Researcher: The target is a nuclear transport factor 2 family protein from Shewanella: MKNITVMALFFPLTATTAENRFEFHATDNLDPVFLEQCKAFRNALDNGNLETIKSFTDPDFYAHPGLTTALRKLVQGYRKEVDKPGYQQTSFSLAKLANPDRAHVRILYEFDAGKGHGNSGCTFKRIKGKSWGIMPGS

The starting design is a 90-residue minibinder: SIEELAEKMLKEVEEVANENPEAIAKVALRRLKSSENEEVKSLIRVGLEFVFGAFGLDEDDDDDFVFLEPNSPMSNDSTVEILVALFMGN

Structure prediction before any mutation:
């Protein structure tokens, strides 16, 4: 068969390049899947890979003219905090929220040999039914 | 104009940027409640959702705006820069 067939076999991966990491399924706002989604997003921040971070962003924002700059600033703010001497996560858990259409993973951390501490997290919104997405400022 | 309203909001945000993230969010929420322009309101909602994460705005009543803990380990200066990027298209 011609080179077109070989290129078509090579392109199954291009279908996955449109992968939408923003939207995923969860039963309710206490579903353990939020912990895994938060870990995946935090790994993307750690790597500073803007394309990966954008793949978590609500697609309605893809054409937003400030999105790339906002994501770059998010990474920069994240780096300033996690690069503090002795930074270490001390807690990583689901929070119980009164609003059933929101989910939150609470992340506690310390630095300077426990002399400093802080809070952060990942926040998620229900889109429709059991479909959820991460809020990008997480 | 939408740009004029965004610039006024960003100046107010900058005036409180050294206080705490809740002060920044309250400025944005006040502007959301007072705006009659749906495009401006949509931009403010995007900014609130992007920067603060846990803030679900109820379409019926913005008084139920809920602050969770700061979502990102970020400084207030970084928060302002993100809002500038989103509102001004930079």
């Amino acid at each position: 068969m011609k080179n077109i067939t070989v290129m078509a076999l090579f392109f199954p991966l291009t279908a996955t390049t449109a992968e939408n990491r923003f939207e995923f399924h969860a039963t309710d706002n206490l579903d353990p899947v939020f912990l895994e989604q938060c870990k995946a997003f935090r790994n993307a921040l750690d790597n500073g890979n803007l394309e990966t971070i954008k793949s978590f962003t609500d697609p309605d924002f893809y054409a937003h003219p400030g999105l790339t700059t906002a994501l770059r600033k998010l990474v920069q703010g994240y780096r300033k905090e996690v690069d503090k001497p002795g930074y270490q996560q001390t807690s990583f858990s689901l929070a119980k929220l009164a609003n059933p259409d929101r989910a939150h993973v609470r992340i506690l951390y310390e630095f300077d040999a426990g002399k400093g501490h802080g809070n952060s997290g990942c926040t998620f919104k229900r889109i429709k039914g059991k479909s959820w997405g991460i809020m990008p400022g997480s | 104009s939408i740009e004029e309203l965004a610039e006024k909001m960003l100046k107010e945000v900058e005036e409180v940027a050294n206080e705490n993230p809740e002060a920044i969010a309250k400025v944005a929420l006040r502007r959301l409640k007072s705006s009659e322009n749906e495009e401006v309101k949509s931009l403010i909602r995007v900014g609130l959702e992007f920067v603060f994460g846990a803030f679900g705005l109820d379409e019926d009543d913005d008084d139920d705006f809920v602050f969770l803990e700061p979502n990102s380990p970020m400084s207030n200066d970084s928060t302002v820069e993100i809002l500038v990027a989103l509102f001004m298209g930079n």

What is the site like?

Modeller: It spans target helices, strands and loops, mixing hydrophobic side chains with polar and charged ones. The starting design has no reliable placement there. Every structure and outcome here comes from computer prediction, with nothing measured in a lab.

Researcher: What's the likely effect of F50Y, A54M, P73F and M74T?

Modeller: Likely a loss in binding. Two swaps sit in the binder's third helix and two in a loop. Neither design docks convincingly, so contacts can't explain the drop. The starting design remains the current lead.

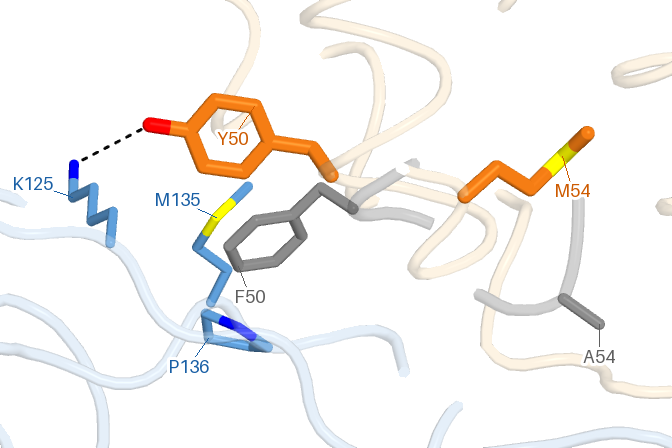
F50Y and A54M near target Lys125, Met135 and Pro136, with the old binder laid onto the new pose, old side chains gray, new ones orange and target residues blue. Here and below, any dashes link polar atoms that lie close in one sampled model; a bond that most other predictions lack is treated as absent in the text.

Researcher: How does a mutant with F52M and I82V compare with the current lead?

Modeller: It probably outperforms it by far, and becomes the current lead. A definite pose emerges, with binder Val82, in the fourth helix, against target Leu74. Met52, in the third, makes no consistent contact. Less bulk may let the helices settle, but neither swap can be credited alone.

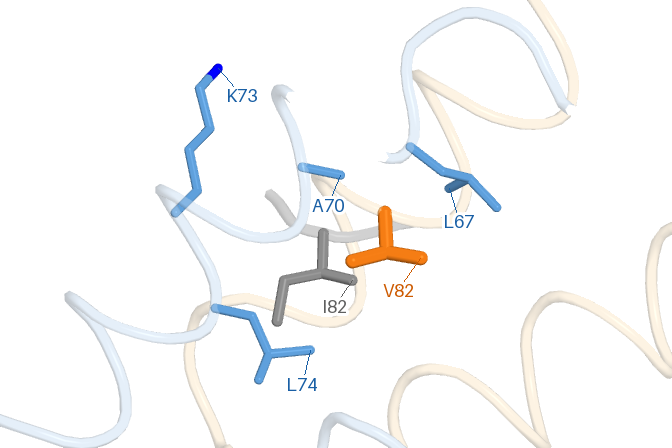
I82V with target Leu67, Ala70, Lys73 and Leu74.

Researcher: Would E49V, V51L, L68Q and P73Q be preferred for engaging the target?

Modeller: No, the current lead is predicted to bind far better, and the mutant loses its pose. Binder Glu49 had a salt bridge to target Lys125, which valine cannot make. Binder Leu68 lay against target Leu97 and His104, a patch that may suit polar glutamine less. Either could matter; binder Val51 and Pro73 had little or no contact.

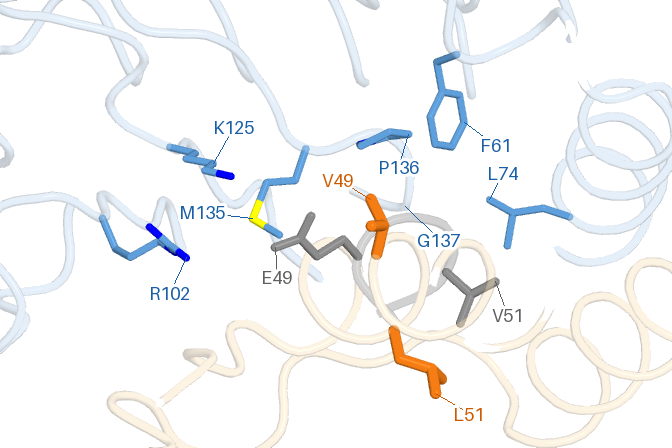
E49V and V51L with target Phe61, Lys125 and Met135.

Researcher: Do G56I and N90Q make a weaker or stronger partner?

Modeller: Much weaker, the prediction suggests, with no settled pose. Both are binder loop positions: Gly56 grazed target His104 and Thr123, and Asn90 brushed target Pro65 and Gly66. Such light contacts explain little, though branched isoleucine may not tolerate a backbone shape that glycine allows.

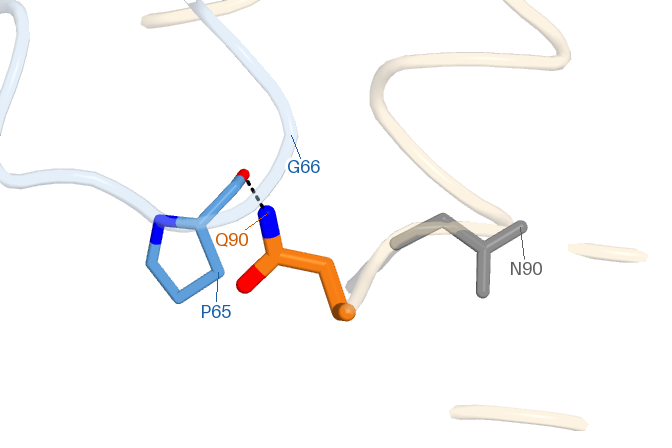
N90Q with target Pro65 and Gly66.

Researcher: Is P73M worth synthesizing for tighter binding?

Modeller: Yes, likely worth it: predicted binding improves, making this the current lead. The binder's loop proline only skimmed the target, whereas methionine nestles against target Tyr78, Glu81, Tyr87, Tyr109 and Ser120. Its long, flexible side chain seems to fill an aromatic pocket. Binder Glu49 also gains contact with target Pro136, and binder Asn71 with target Ser120.

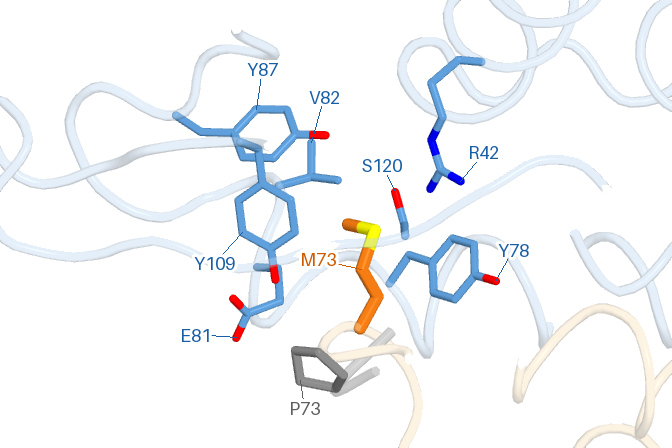
P73M with target Tyr78, Glu81, Tyr87, Tyr109 and Ser120.

Researcher: What should we expect from L68F and S78E?

Modeller: Likely a loss in binding, so neither is kept. Binder Phe68 meets target Leu97 and His104, as leucine did. In the fourth helix, Glu78 trades serine's faint touch on target Gly77 for a salt bridge to target Lys80, and binder Val46 reaches target His64. These contacts don't account for the decline.

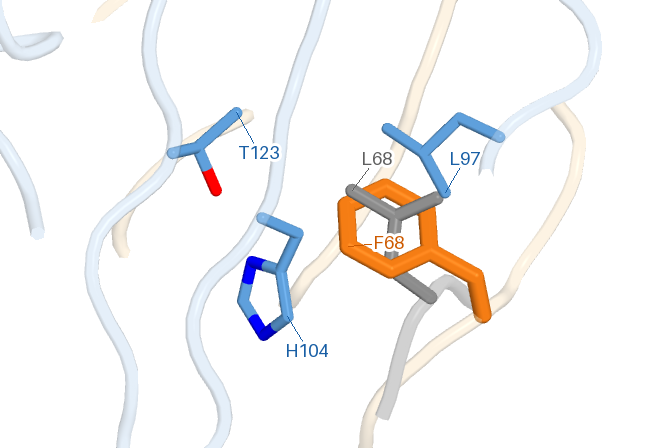
L68F with target Leu97, His104 and Thr123.

Researcher: How do A28L, L68F, P70S and A85G measure up against the current lead?

Modeller: The mutant probably outperforms it, and all four swaps carry forward. Binder Ser70 keeps proline's backbone hydrogen bond to target Asn119 and adds side-chain bonding, a plausible source of the gain. Binder Phe68 keeps leucine's partners, and Leu28, in the second helix, has no lasting contact. Gly85, in the fourth, only skims target Thr69 and Ala70, where alanine rested. No swap is isolated, but Phe68 is evidently compatible with a gain.

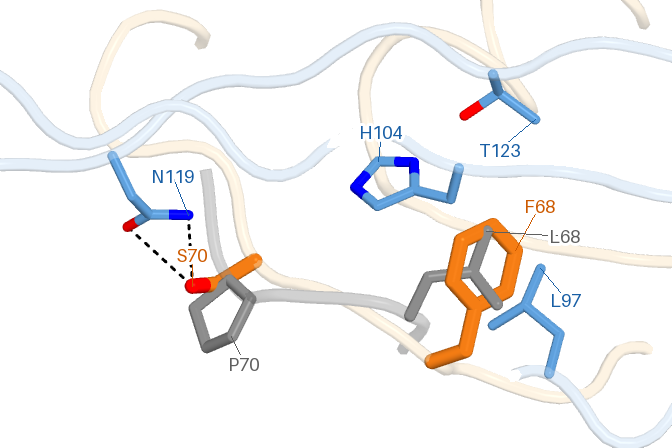
L68F and P70S with target Leu97, His104 and Asn119.

Researcher: Would V46L, E59V, S72A and S78Q be preferred?

Modeller: No; neither design is predicted to bind better, so the current lead stays. Binder Ala72 keeps its backbone bond to target Asn119 but loses serine's other bonding there and its packing against target Tyr109 and Gly118. Binder Ser70's side-chain bond goes too. Binder Leu46 keeps target Phe61 but drops His64, binder Gln78 leans on target Gly77, and position 59 stays uninvolved. The lost bonds may be dispensable, or offset.

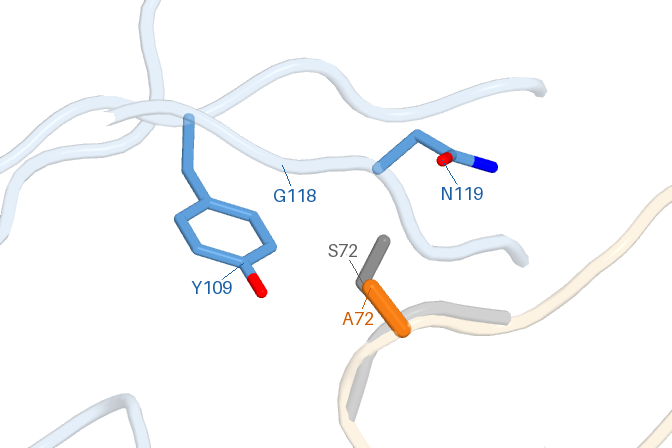
S72A with target Tyr109, Gly118 and Asn119.

Researcher: Is the mutant with M74L and E81D weaker or stronger?

Modeller: Apparently neither, as modelled, so it isn't adopted. In the binder's loop, Leu74 covers target Leu74 and Tyr78 as methionine did, and adds Gly77, suggesting that either hydrophobic side chain serves. Binder Asp81 loses glutamate's salt bridge to target Lys73, and binder Glu49 slips off target Met135.

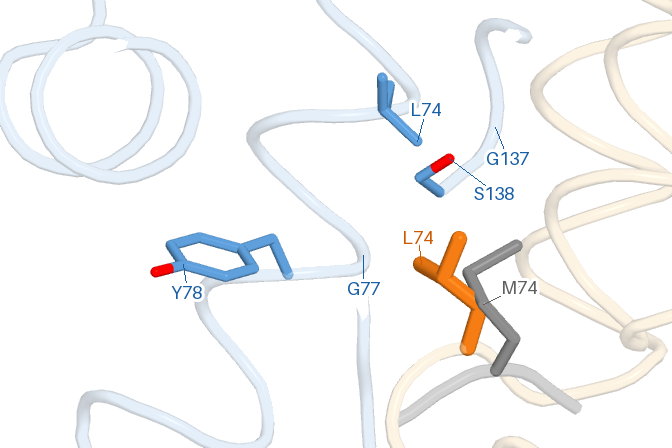
M74L with target Leu74, Gly77 and Tyr78.

Researcher: Are E39D, E49F, F68Y and E69K worth making together?

Modeller: No, the mutant probably binds far worse, and it has no dependable pose. Binder Glu49 paired with target Lys125, and binder Glu69 with target Arg106. Phenylalanine removes one charge and lysine reverses the other, which could explain the collapse. Still, Tyr68 adds a hydroxyl where the binder met target Leu97, and Asp39 shortens a side chain that grazed target His64, so blame is uncertain.

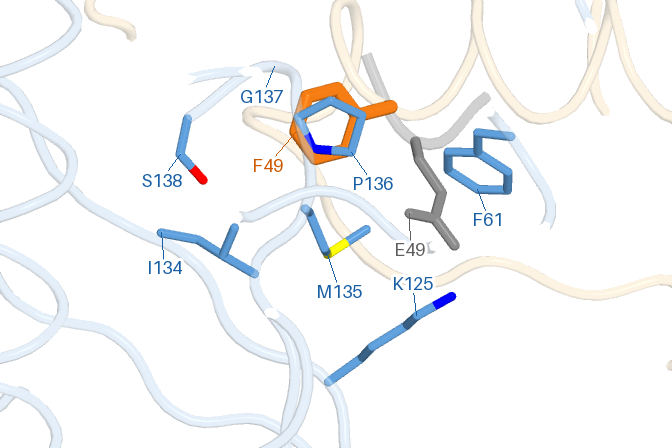
E49F laid onto the earlier design's pose, with target Phe61, Lys125, Met135 and Pro136.

Researcher: What's the likely effect of F50S and G85S?

Modeller: Likely a large loss in binding, with no clear docking. Binder Phe50 lay among target Leu67, Ala70, Leu71, Leu74, Pro136 and Gly137, and small, polar serine would presumably leave that hydrophobic hollow empty. Binder Ser85 might also crowd the target helix that glycine skimmed.

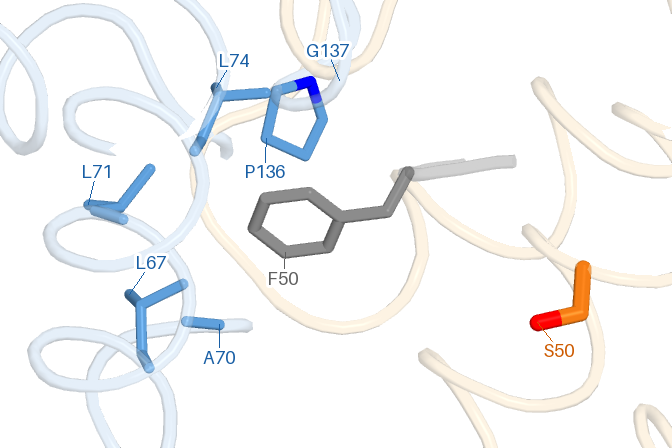
F50S laid onto the earlier design's pose, with target Leu67, Leu71, Leu74 and Pro136.

Researcher: Evaluate G53L, S70T, N71W and N90Y against the current lead.

Modeller: The mutant probably underperforms it badly, and the pose is lost. Binder Gly53, in the third helix, sat close to target Met135 and Gly137. Binder Ser70, Asn71 and Asn90 hydrogen-bonded to target Asn119, Tyr78 and Lys73 respectively, the last through its backbone. Every swap adds bulk, so crowding is plausible, though no single culprit emerges.

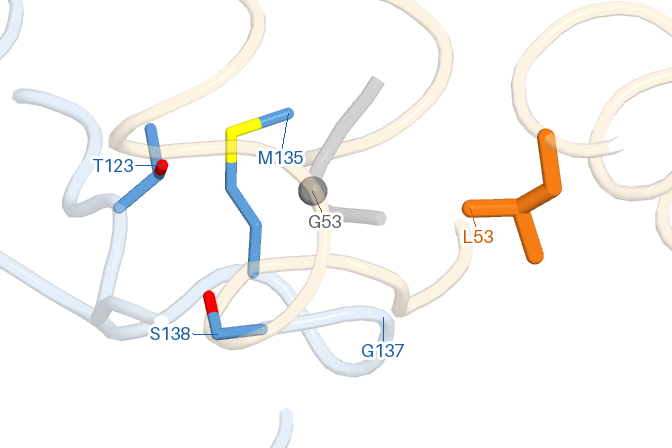
G53L laid onto the earlier design's pose, with target Thr123, Met135, Gly137 and Ser138.

Researcher: Would E81D alone be preferred?

Modeller: No; predicted binding is about equal, and binder Glu81 stays. The shorter aspartate hardly reaches target Lys73 from the fourth helix, so the salt bridge disappears. That pair apparently contributes little, as is common when water competes for the charges.

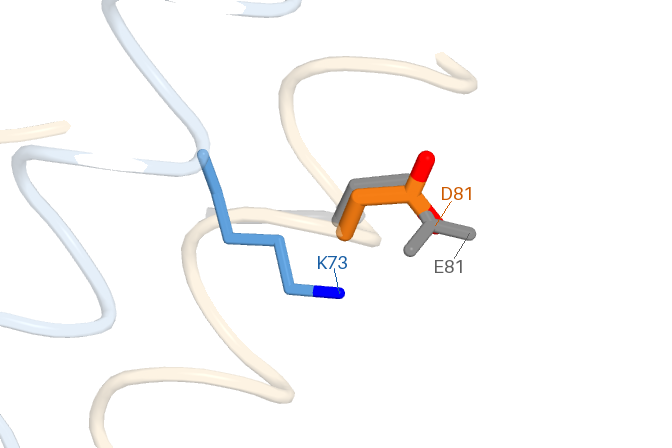
E81D with target Lys73.

Researcher: Does E69Y make a weaker or stronger partner?

Modeller: Far weaker, it appears from the prediction, with no trustworthy pose. Binder Glu69 lay against target His104 and formed a salt bridge with Arg106. Tyrosine is bulkier and uncharged. Together with the mutant carrying lysine here, this suggests the loop position needs glutamate's charge or fit.

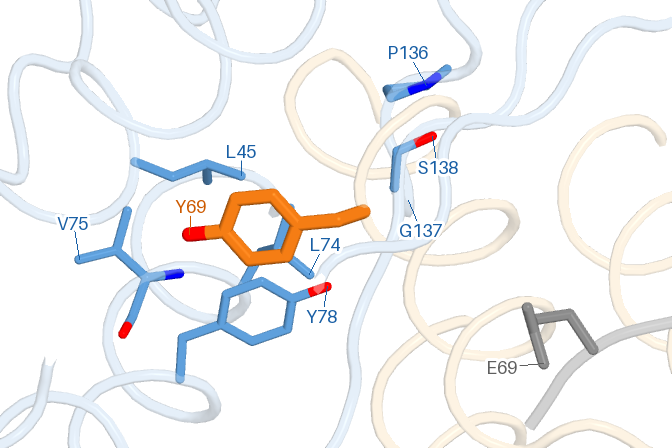
E69Y laid onto the earlier design's pose, with target Leu74, Tyr78 and Pro136.

Researcher: Is G89P worth synthesizing?

Modeller: Probably not; predicted binding looks unchanged, so glycine stays. Near the binder's C-terminus, Gly89 brushed target Thr69, while proline rests on target Pro65 and Gly66. Extra packing at this end seems to add little.

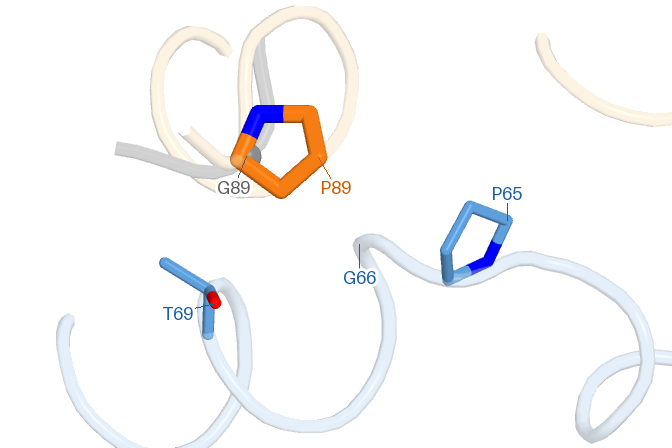
G89P with target Pro65, Gly66 and Thr69.

Researcher: What would I2L and D58E likely do?

Modeller: Likely no real change, so neither is kept. Binder position 2, in the first helix, has no regular contact either way. On the binder's strand, Asp58 hydrogen-bonded to target Asn99 and paired with Arg102, whereas longer Glu58 only rests against Asn99. Those polar links look dispensable.

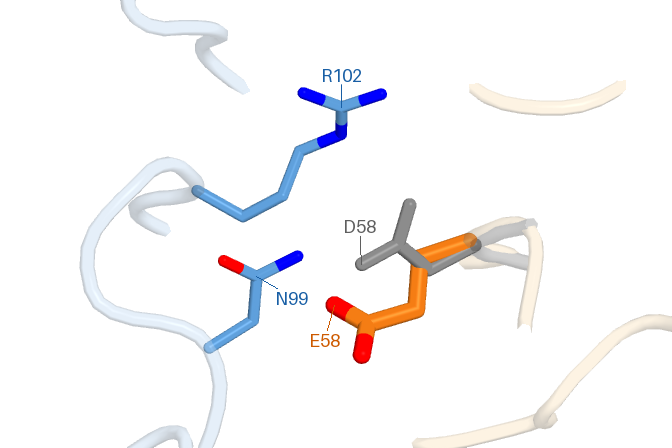
D58E with target Asn99 and Arg102.

Researcher: Which design comes out best overall?

Modeller: The one carrying A28L, F52M, L68F, P70S, P73M, I82V and A85G. It is predicted to bind far better than the start, with a confident interface: SIEELAEKMLKEVEEVANENPEAIAKVLLRRLKSSENEEVKSLIRVGLEFVMGAFGLDEDDDDDFVFFESNSMMSNDSTVEVLVGLFMGN

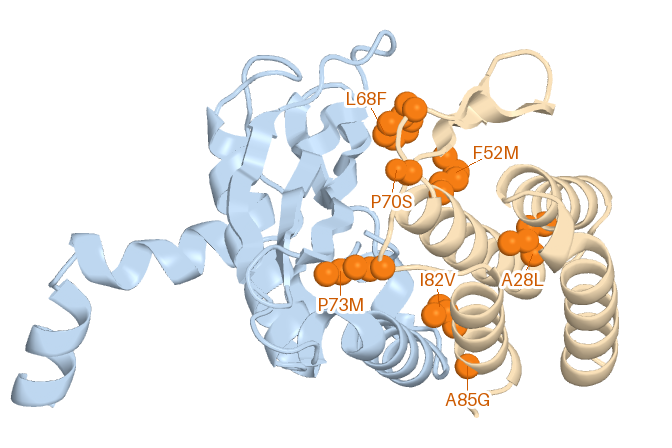
The final complex, with the target pale blue, the binder pale orange and side chains that differ from the start as orange spheres.

Researcher: So what does this target want from a binder?

Modeller: The predictions favor hydrophobic anchors on two helices and a loop. Binder Phe50 fills the hollow by target Leu67, Leu71 and Leu74, with binder Val82 alongside. Binder Met73, the one gain traced to a single swap, reaches among target Tyr78, Tyr87 and Tyr109. Methionine or leucine suits binder position 74, and phenylalanine or leucine suits 68.

They also favor glutamate at binder position 69, facing target Arg106, and less certainly at 49, facing target Lys125. Small polar residues at binder positions 70 to 72 bond to target Asn119 and Tyr78, though alanine at 72 is tolerated in combination. The salt bridges from binder positions 58 and 81 appear optional.

Avoid tyrosine at binder position 69. On evidence from combined swaps only, also avoid removing the charge at 49, shrinking Phe50, or adding bulk at Gly53, Gly56 and Asn71.